Target, a Crp/Fnr family transcriptional regulator from Emticicia: MLPEYENYLQFILKLSPLSQESINALVPFLHQRTFSRKDFLVLQGNVSDELHFIISGSVREYFEDANANEINTWFGFENAIAISTHSFFSQKPSLTHIQALEDTRTIVLKYDDIQQLYGRFHEIERLGRIITEQYLVQIEEMKIILQTLTARQRYQYLLQHKPEFVQRIPLKYLASFLGIKLETLSRVRGQKD
Starting binder, a nanobody numbered sequentially along its chain: QVQLVESGGGLVQAGGSLRLSCAASGFTFNILHMAWYRQAPGKEREWVAAISVVSGITRYADSVKGRFTISRDNAKNTVYLQMNSLKPEDTAVYYCNVFTLDIFFQLFDYWGQGTQVTVSA

Modelled complex:
Amino acid sequence: MLPEYENYLQFILKLSPLSQESINALVPFLHQRTFSRKDFLVLQGNVSDELHFIISGSVREYFEDANANEINTWFGFENAIAISTHSFFSQKPSLTHIQALEDTRTIVLKYDDIQQLYGRFHEIERLGRIITEQYLVQIEEMKIILQTLTARQRYQYLLQHKPEFVQRIPLKYLASFLGIKLETLSRVRGQKD
Amino acid sequence: QVQLVESGGGLVQAGGSLRLSCAASGFTFNILHMAWYRQAPGKEREWVAAISVVSGITRYADSVKGRFTISRDNAKNTVYLQMNSLKPEDTAVYYCNVFTLDIFFQLFDYWGQGTQVTVSA
């Protein structure tokens, strides 16, 4: 078994236990993908049937507004699950792009393969439910943060909880994610301490 | 500020009992899983017991089944390890582990500093 699969399994087994039989059924469906900087994991307008666990690298999720401005909605680093949530679960065209910010390697699992495993293995279906429920909780918390905090508060939240996030993401993309202009973020960042 | 504070370690004779606790504070993230690991001198760290915060399912290493019980208090973000019928082989530094999913969908481990458990023959 590849070392990358062992790391992935270590994380998912903390979410919900799997028997060796369930693990043996899951592993053959795992694939590795590589992406160069600026490559797309998901294209807006295409149906996405892939779930990506990031082994190394980083990605952003964004869409274009009516004025062709890029609005970043999410960033992922190592040990994150990159997924176009709406497209993957509804199998409708994706509302967003997911794009590699640097050379990125992922473990990929296909939608249909997951559905097949759900039909055969209760433990894998339980794992899928738990992951989905935790995603829903996190989406709601992100929504509340974006709707209730000021630009300064959002930036301070990131500094406190994810300082490497602030350092790794280009300031332009971070400003769009926070919902503020680049000039405003530059001023807020310059007012530290 | 995320903190894990372990307590309850100490010296005990074989056959005795100890209760470890680990209080997790400063989390604004979802805690998904809490566990105890241990590391004896000259050995690799090994998993001892775990509890899924979401499902309540508990699991134990074979070497401690029937002797150790893991439990939790979600309101206080605290995990406990009741250790009964202790053996000299249980001597180790015991580490609290907390596994989280943050609002950016990053999975992250947090570890305590460890508490020493010594079981005399």

Every structure and every binding effect described here is computed, not measured.

## Thr28, Phe99 and Asp109

Start with three swaps at once: Thr28→His + Phe99→Tyr + Asp109→Gln. In the starting design, the first running best, Thr28 in CDR1 rests against the target's His161. In CDR3, Phe99 covers the target's Phe11, Lys14 and Leu15, and Asp109 forms a salt bridge with Lys14. Is this variant a stronger binder than the running best?

No, it is predicted to be weaker, so the starting design stays. The model doesn't place the new side chains reliably, so their contacts can't be read. One plausible factor is charge: Gln109 is neutral and can't keep the salt bridge. The three effects can't be separated.

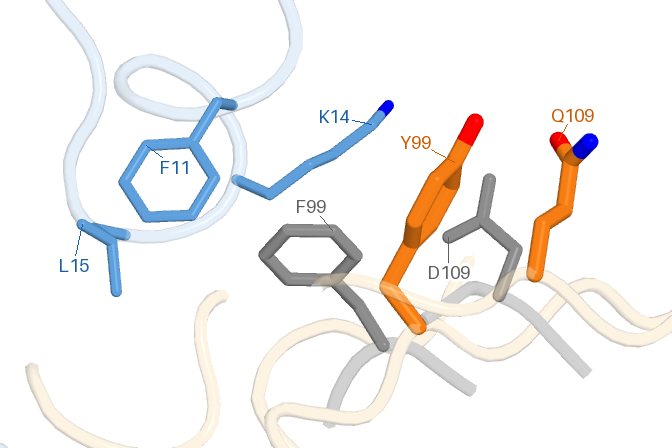
Phe99→Tyr and Asp109→Gln near the target's Phe11, Lys14 and Leu15, with the old side chains gray, the new ones orange and the target's residues blue. In every panel, a dashed line is a polar contact in that particular model; the description keeps to bonds found in a majority of the models.

## Leu32 and His33

Now CDR1 alone, with Leu32→Phe + His33→Tyr. Leu32 touches the target's Leu15 and Gln134, while His33 lies against its Lys14. What does this pair of larger, aromatic side chains do to the strength of the complex?

It weakens it, by prediction, and the running best is unchanged. Locally little seems wrong: Phe32 keeps both contacts and adds the target's Ile130, Tyr33 still meets Lys14, and the binder's Ser52 gains Pro17. But in CDR3, Leu101 loses its contact with Gln134 and its backbone hydrogen bond to Gln138, and Gln106 loses one to the backbone of Glu78. Those distant losses may outweigh the local gains.

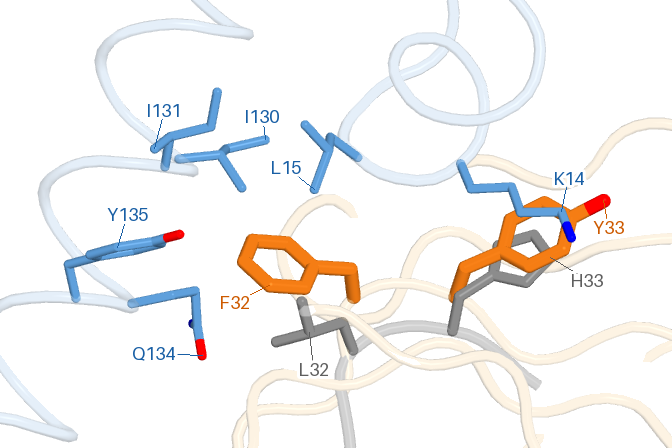
Leu32→Phe and His33→Tyr beside the target's Lys14, Leu15, Ile130, Ile131, Gln134 and Tyr135.

## Phe99 again

Phe99 returns, this time by itself, as Phe99→Asp. The old side chain still sits on the target's Phe11, Lys14 and Leu15. True or false: this swap would cost the binder some of its binding to the target.

True, binding is predicted to be lost, and Phe99 stays. The variant's contacts aren't modelled with confidence, but the chemistry suggests a reason: a small charged side chain is a poor partner for the nonpolar Phe11 and Leu15, even with Lys14 nearby.

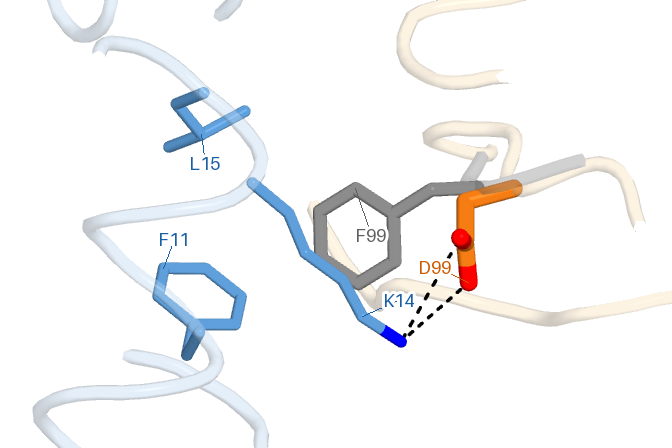
Phe99→Asp near the target's Phe11, Lys14 and Leu15.

## His33 and Phe108

The next variant joins CDR1 to CDR3: His33→Gln + Phe108→Tyr. His33 touches the target's Lys14, and Phe108 has no steady contact with the target. Is it a stronger binder than the running best?

Yes, it is predicted to be stronger, and both swaps carry forward. Gln33 keeps the contact with Lys14, and Tyr108 just grazes the target's Lys162. Meanwhile the binder's Val54 and Ile57 lose their contacts with Ile130 and Pro17. These contacts don't explain the gain, nor do they show which swap earns it.

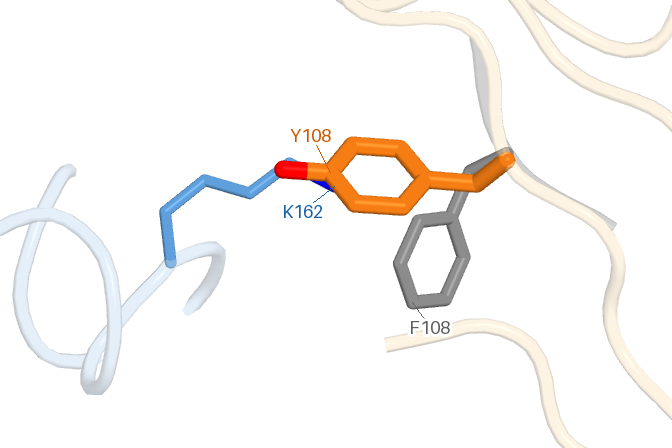
Phe108→Tyr beside the target's Lys162.

## Leu101, Asp102 and Phe105

Three neighbors in CDR3 change together: Leu101→Gln + Asp102→Asn + Phe105→Tyr. Leu101 packs against the target's Gln134, Tyr135 and Gln138. Asp102 pairs its charge with Lys162, and Phe105 covers Trp74, Tyr135, Gln138 and Ile139. What does the change do to the strength of the complex?

It weakens it severely, by prediction, and the running best stands. No reliable new contacts can be described. Asn102 is neutral, so losing the charge pairing with Lys162 is one likely contributor, but the variant can't divide the blame among the three.

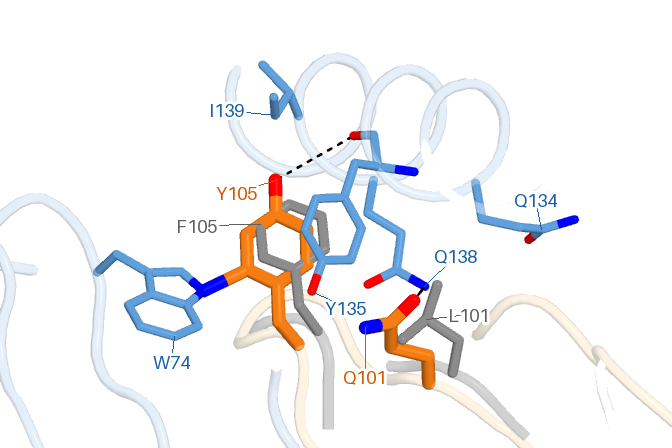
Leu101→Gln and Phe105→Tyr near the target's Trp74, Gln134, Tyr135, Gln138 and Ile139.

## Gln106

Gln106, also in CDR3, hydrogen-bonds through its side chain to the backbone of the target's Phe77 and Glu78, and touches Phe77 and Ala80. Consider Gln106→Glu, nearly the same shape but negatively charged. True or false: it would cost the binder some of its binding.

True, the variant is predicted to bind less well, so Gln106 remains. Glu106 gains a salt bridge with the target's Lys162 and keeps the bond to Phe77, but loses the one to Glu78 and its contact with Ala80. Val54, Ile57 and Ile103 in the binder pick up contacts, while Asp102 no longer packs on Lys162. The new charge also lies close to the target's Glu164, and that repulsion may help explain the loss.

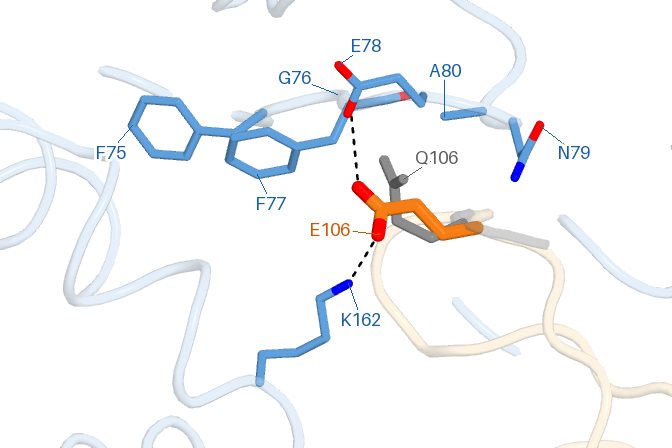
Gln106→Glu near the target's Phe75, Gly76, Phe77, Glu78, Asn79, Ala80 and Lys162.

## Arg59

In CDR2, Arg59 rests on the target's Pro17. The swap is Arg59→Asp, which reverses the charge. Is the variant a stronger binder than the running best?

No, the two are predicted to be about equivalent, and the running best keeps Arg59. Asp59 makes no steady contact with the target. Losing the touch on Pro17 at no clear cost suggests that Arg59 contributes little here.

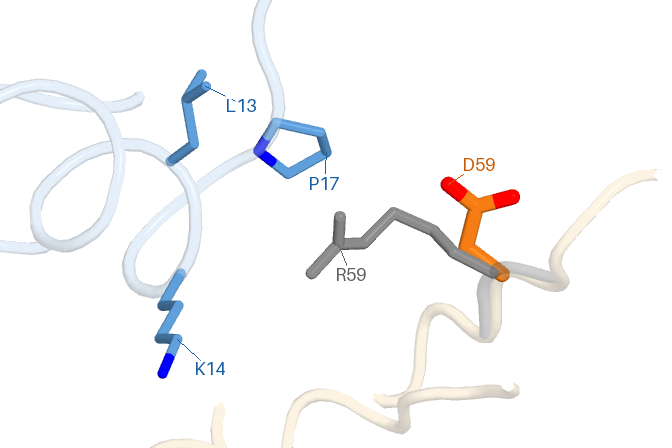
Arg59→Asp near the target's Leu13, Lys14 and Pro17.

## Asn97, Leu101 and Ile103

Back to CDR3, with Asn97→Lys + Leu101→Asp + Ile103→Leu. Asn97 only brushes the target's Lys14. Leu101 packs on Gln134, Tyr135 and Gln138, while Ile103 meets Met142 and Tyr157 and uses its backbone to hydrogen-bond Gln138. What do these swaps do to the strength of the complex?

They weaken it by a wide margin, the prediction says, and none is kept. The new contacts are too uncertain to read. Lys97 would bring a positive charge toward the target's Lys14, which may hurt, though the other two swaps could matter as much or more.

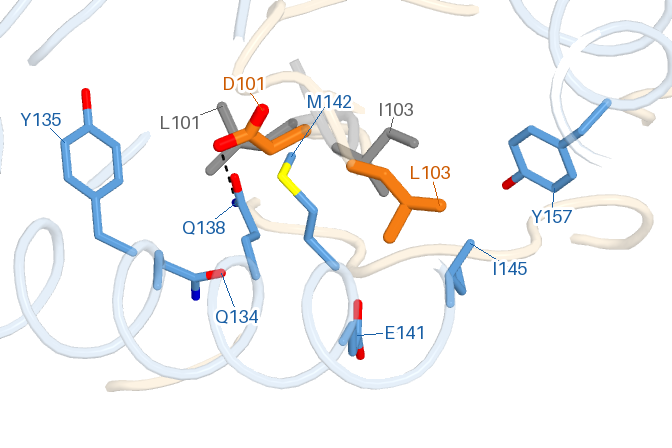
Leu101→Asp and Ile103→Leu near the target's Gln134, Tyr135, Gln138, Glu141, Met142, Ile145 and Tyr157.

## Phe105 again

Phe105 now changes alone, to a flexible, nonpolar side chain: Phe105→Met. The aromatic ring covers the target's Trp74, Tyr135, Gln138 and Ile139. True or false: the swap would cost the binder some of its binding.

False; binding is predicted to be retained at about the same level, though the running best keeps Phe105. Met105 still packs on Tyr135 and Gln138 but gives up Trp74 and Ile139. Perhaps a sizable nonpolar side chain is enough here, aromatic or not.

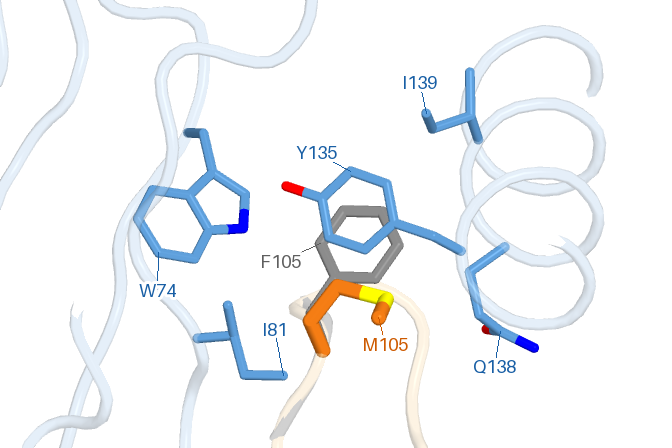
Phe105→Met near the target's Trp74, Ile81, Tyr135, Gln138 and Ile139.

## Phe104

Phe104 reaches the target's Met142, Leu158, Phe165 and Phe177, and its backbone hydrogen-bonds to Trp74. Phe104→Val stays nonpolar but is much smaller. Is this variant a stronger binder than the running best?

No, it is predicted to be weaker, and Phe104 stays. Val104 keeps the backbone bond but touches only Phe165 among those four side chains. Ile103 gains the target's Ile145, while Leu107 loses a backbone hydrogen bond with Asn79. Valine is probably too small to fill the space the ring occupied.

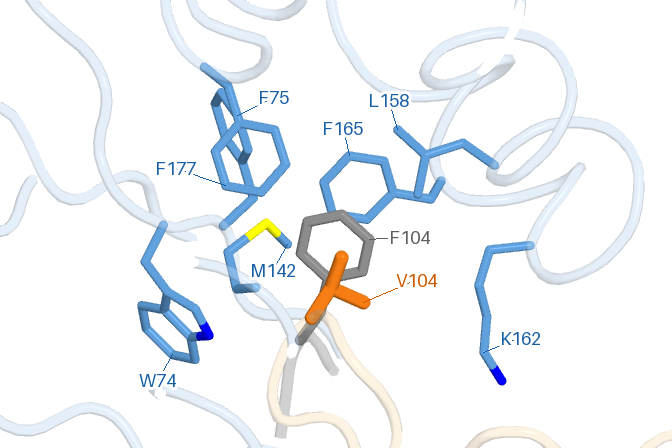
Phe104→Val near the target's Trp74, Phe75, Met142, Leu158, Lys162, Phe165 and Phe177.

## Asp102 and Asp109

Two acidic residues change in one variant: Asp102→Tyr + Asp109→Val. Asp102 forms a salt bridge with the target's Lys162, and Asp109 forms one with Lys14. What does replacing both do to the strength of the complex?

It weakens it greatly, by prediction, so both acids stay. The modelled pose is too uncertain to give new contacts. Neither replacement carries a negative charge, so the loss of both salt bridges is a reasonable suspect, but the share of each is unknown.

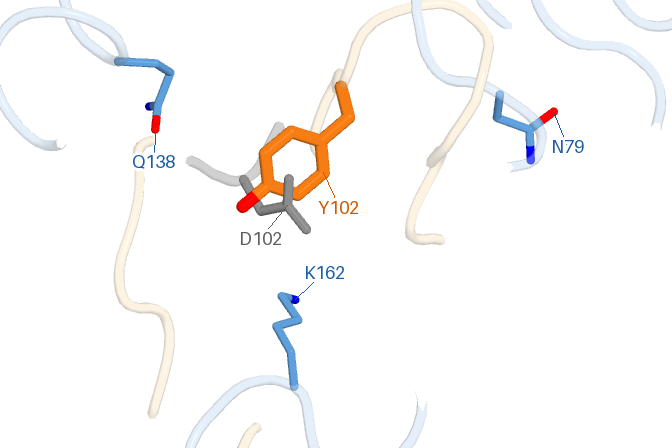
Asp102→Tyr, with the variant laid onto the earlier design's pose, near the target's Asn79, Gln138 and Lys162.

## Phe27, Leu101 and Leu107

This variant combines Phe27→Trp + Leu101→Asn + Leu107→Asp. Phe27 in CDR1 has no steady contact with the target. Leu101 packs on Gln134, Tyr135 and Gln138, and Leu107 sits on Phe11 while sharing a backbone hydrogen bond with Asn79. True or false: the swaps would cost the binder some of its binding.

True, and the predicted loss is large; the running best is unchanged. The new side chains have no dependable placement. A charged Asp107 facing the nonpolar Phe11 is one likely problem, but the three swaps aren't tested apart.

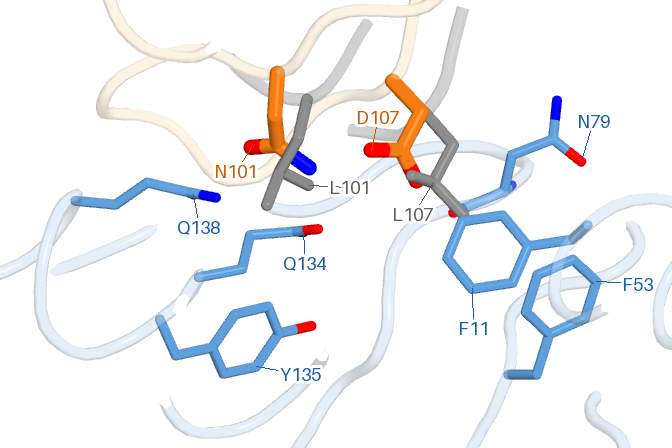
Leu101→Asn and Leu107→Asp near the target's Phe11, Phe53, Asn79, Gln134, Tyr135 and Gln138.

## Phe104 and Asp109

Phe104 comes back with a partner: Phe104→Leu + Asp109→Ser. The ring still packs on the target's Met142, Leu158, Phe165 and Phe177, and Asp109 still pairs with Lys14. Is the variant a stronger binder than the running best?

No, it is predicted to be far weaker, and neither swap is kept. Its contacts can't be trusted. Leucine lacks the aromatic ring and serine lacks the charge, so either change could contribute.

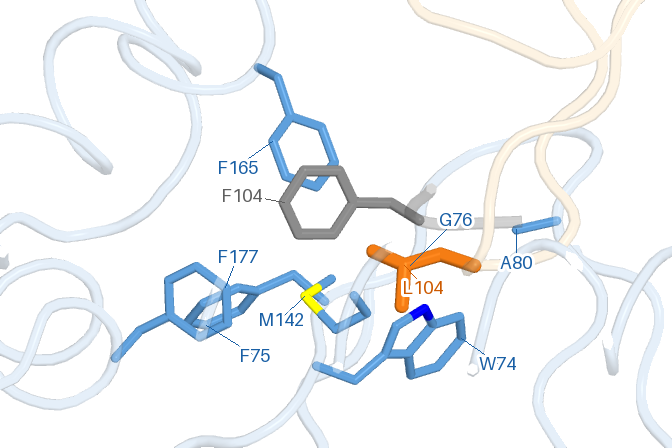
Phe104→Leu, with the variant laid onto the earlier design's pose, near the target's Trp74, Phe75, Gly76, Ala80, Met142, Phe165 and Phe177.

## Ser52

Ser52, in CDR2, has no steady contact with the target in the running best. The single swap Ser52→Tyr puts a large aromatic side chain there. What does it do to the strength of the complex?

It strengthens it greatly, by prediction, and Tyr52 joins the running best. Tyr52 packs on the target's Lys14, Leu15, Ser16 and Pro17, and its side chain hydrogen-bonds to the backbone of Leu13. Ile57 regains Pro17, and Ile103 touches Glu141. Tyrosine's mix of aromatic surface and polar hydroxyl probably suits this loop.

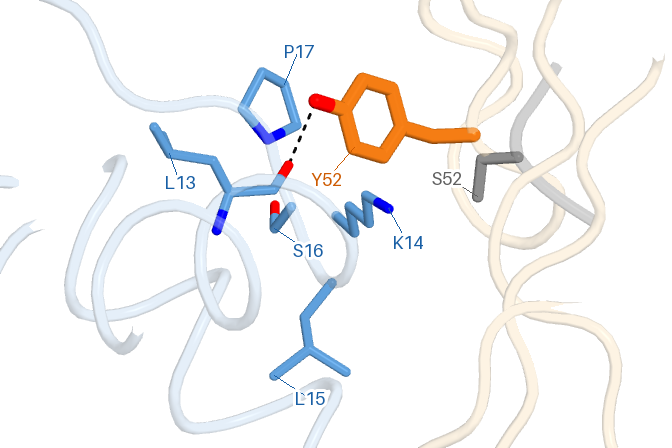
Ser52→Tyr near the target's Leu13, Lys14, Leu15, Ser16 and Pro17.

## Phe29, Val54 and Leu107

Three loops change together in Phe29→Gly + Val54→Pro + Leu107→Phe. Phe29 has no steady contact, and Val54 only skims the target's Ile130 and Gln134. Leu107 packs on Phe11 and shares its backbone bond with Asn79. True or false: this variant would cost the binder some of its binding.

False; it is predicted to gain binding, and all three swaps carry forward. Phe107 now covers the target's Phe11, Leu15, Ile81 and Tyr135, though the bond with Asn79 is gone. Pro54 packs more firmly on Ile130 and Gln134, and Gly29 lightly meets Gln138. Gln106 trades its bond to Glu78 for one to the backbone of Phe75 and loses its packing on Phe77; Ile103 loses Glu141. The larger nonpolar surface of Phe107 may help, but the gain belongs to the set.

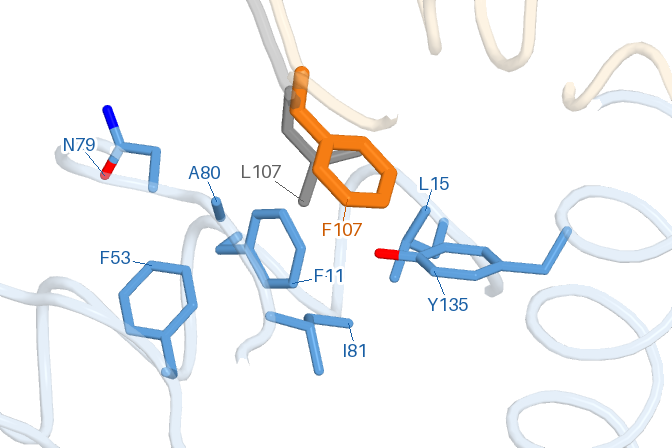
Leu107→Phe near the target's Phe11, Leu15, Phe53, Asn79, Ala80, Ile81 and Tyr135.

## Position 52 again

Tyr52 now spans the target's Lys14, Leu15, Ser16 and Pro17 and bonds to the backbone of Leu13. The swap Tyr52→Glu exchanges that ring for a negative charge. Is the variant a stronger binder than the running best?

No, it is predicted to be weaker, and Tyr52 stays. Glu52 forms a salt bridge with the target's Arg126 but gives up all of tyrosine's contacts. Leu32 gains Leu15, Gln33 bonds to the backbone of Lys14, and Ile103 touches Glu141, yet Asn30 loses its bond to Gln134, Pro54 loses Ile130 and Ile57 loses Pro17. One new charge pair apparently doesn't repay the lost aromatic surface.

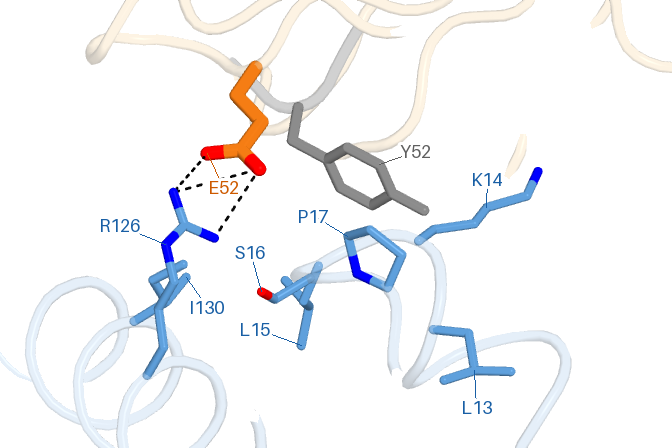
Tyr52→Glu near the target's Leu13, Lys14, Leu15, Ser16, Pro17, Arg126 and Ile130.

## What this target wants from a binder

The overall best design carries Phe29→Gly, His33→Gln, Ser52→Tyr, Val54→Pro, Leu107→Phe and Phe108→Tyr, and is predicted to bind far more strongly than the start: QVQLVESGGGLVQAGGSLRLSCAASGFTGNILQMAWYRQAPGKEREWVAAIYVPSGITRYADSVKGRFTISRDNAKNTVYLQMNSLKPEDTAVYYCNVFTLDIFFQFYDYWGQGTQVTVSA

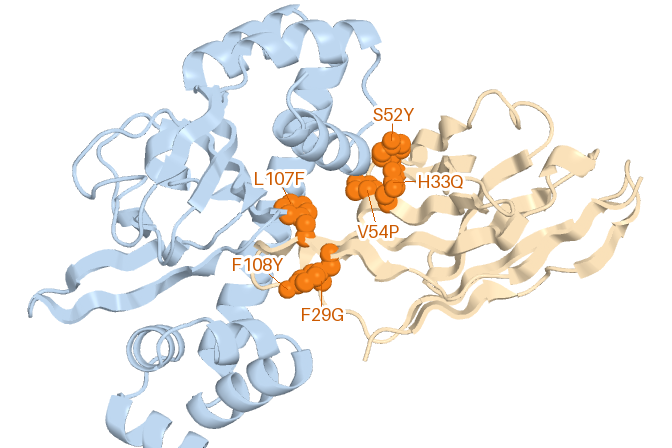
The whole final complex, with the target pale blue, the binder pale orange and the side chains that differ from the start shown as orange spheres.

The predictions favor a binder whose CDR3 carries most of the interface and whose CDR2 adds one strong aromatic anchor. That anchor is position 52, the clearest lesson: tyrosine, tested alone, helps greatly against the loop around the target's Leu13 to Pro17, while serine and glutamate both fare worse.

In CDR3, they favor an aromatic ring at 99, over the target's Phe11 and Leu15, and avoiding an acid there. They favor phenylalanine at 104, where valine alone is too little. Position 105 accepts phenylalanine or methionine. Position 106 favors neutral glutamine over glutamate, even though the latter gains a salt bridge.

Other lessons are less certain because the swaps came in groups. Keeping Leu101 looks wise, since every variant with a polar or acidic replacement does far worse. Keeping Asp102 and Asp109, which face the target's Lys162 and Lys14, looks wise too, since every variant that neutralizes either one loses predicted binding. Phenylalanine at 107 and proline at 54 belong to a helpful set, as do glutamine at 33 and tyrosine at 108, but their separate worth is unknown. Arg59 seems free to change.

Overall, the predictions favor broad nonpolar and aromatic surface on the target's nonpolar patches, with acids kept opposite its lysines. They warn against charge placed on those patches, and against expecting a new salt bridge to make up for lost packing.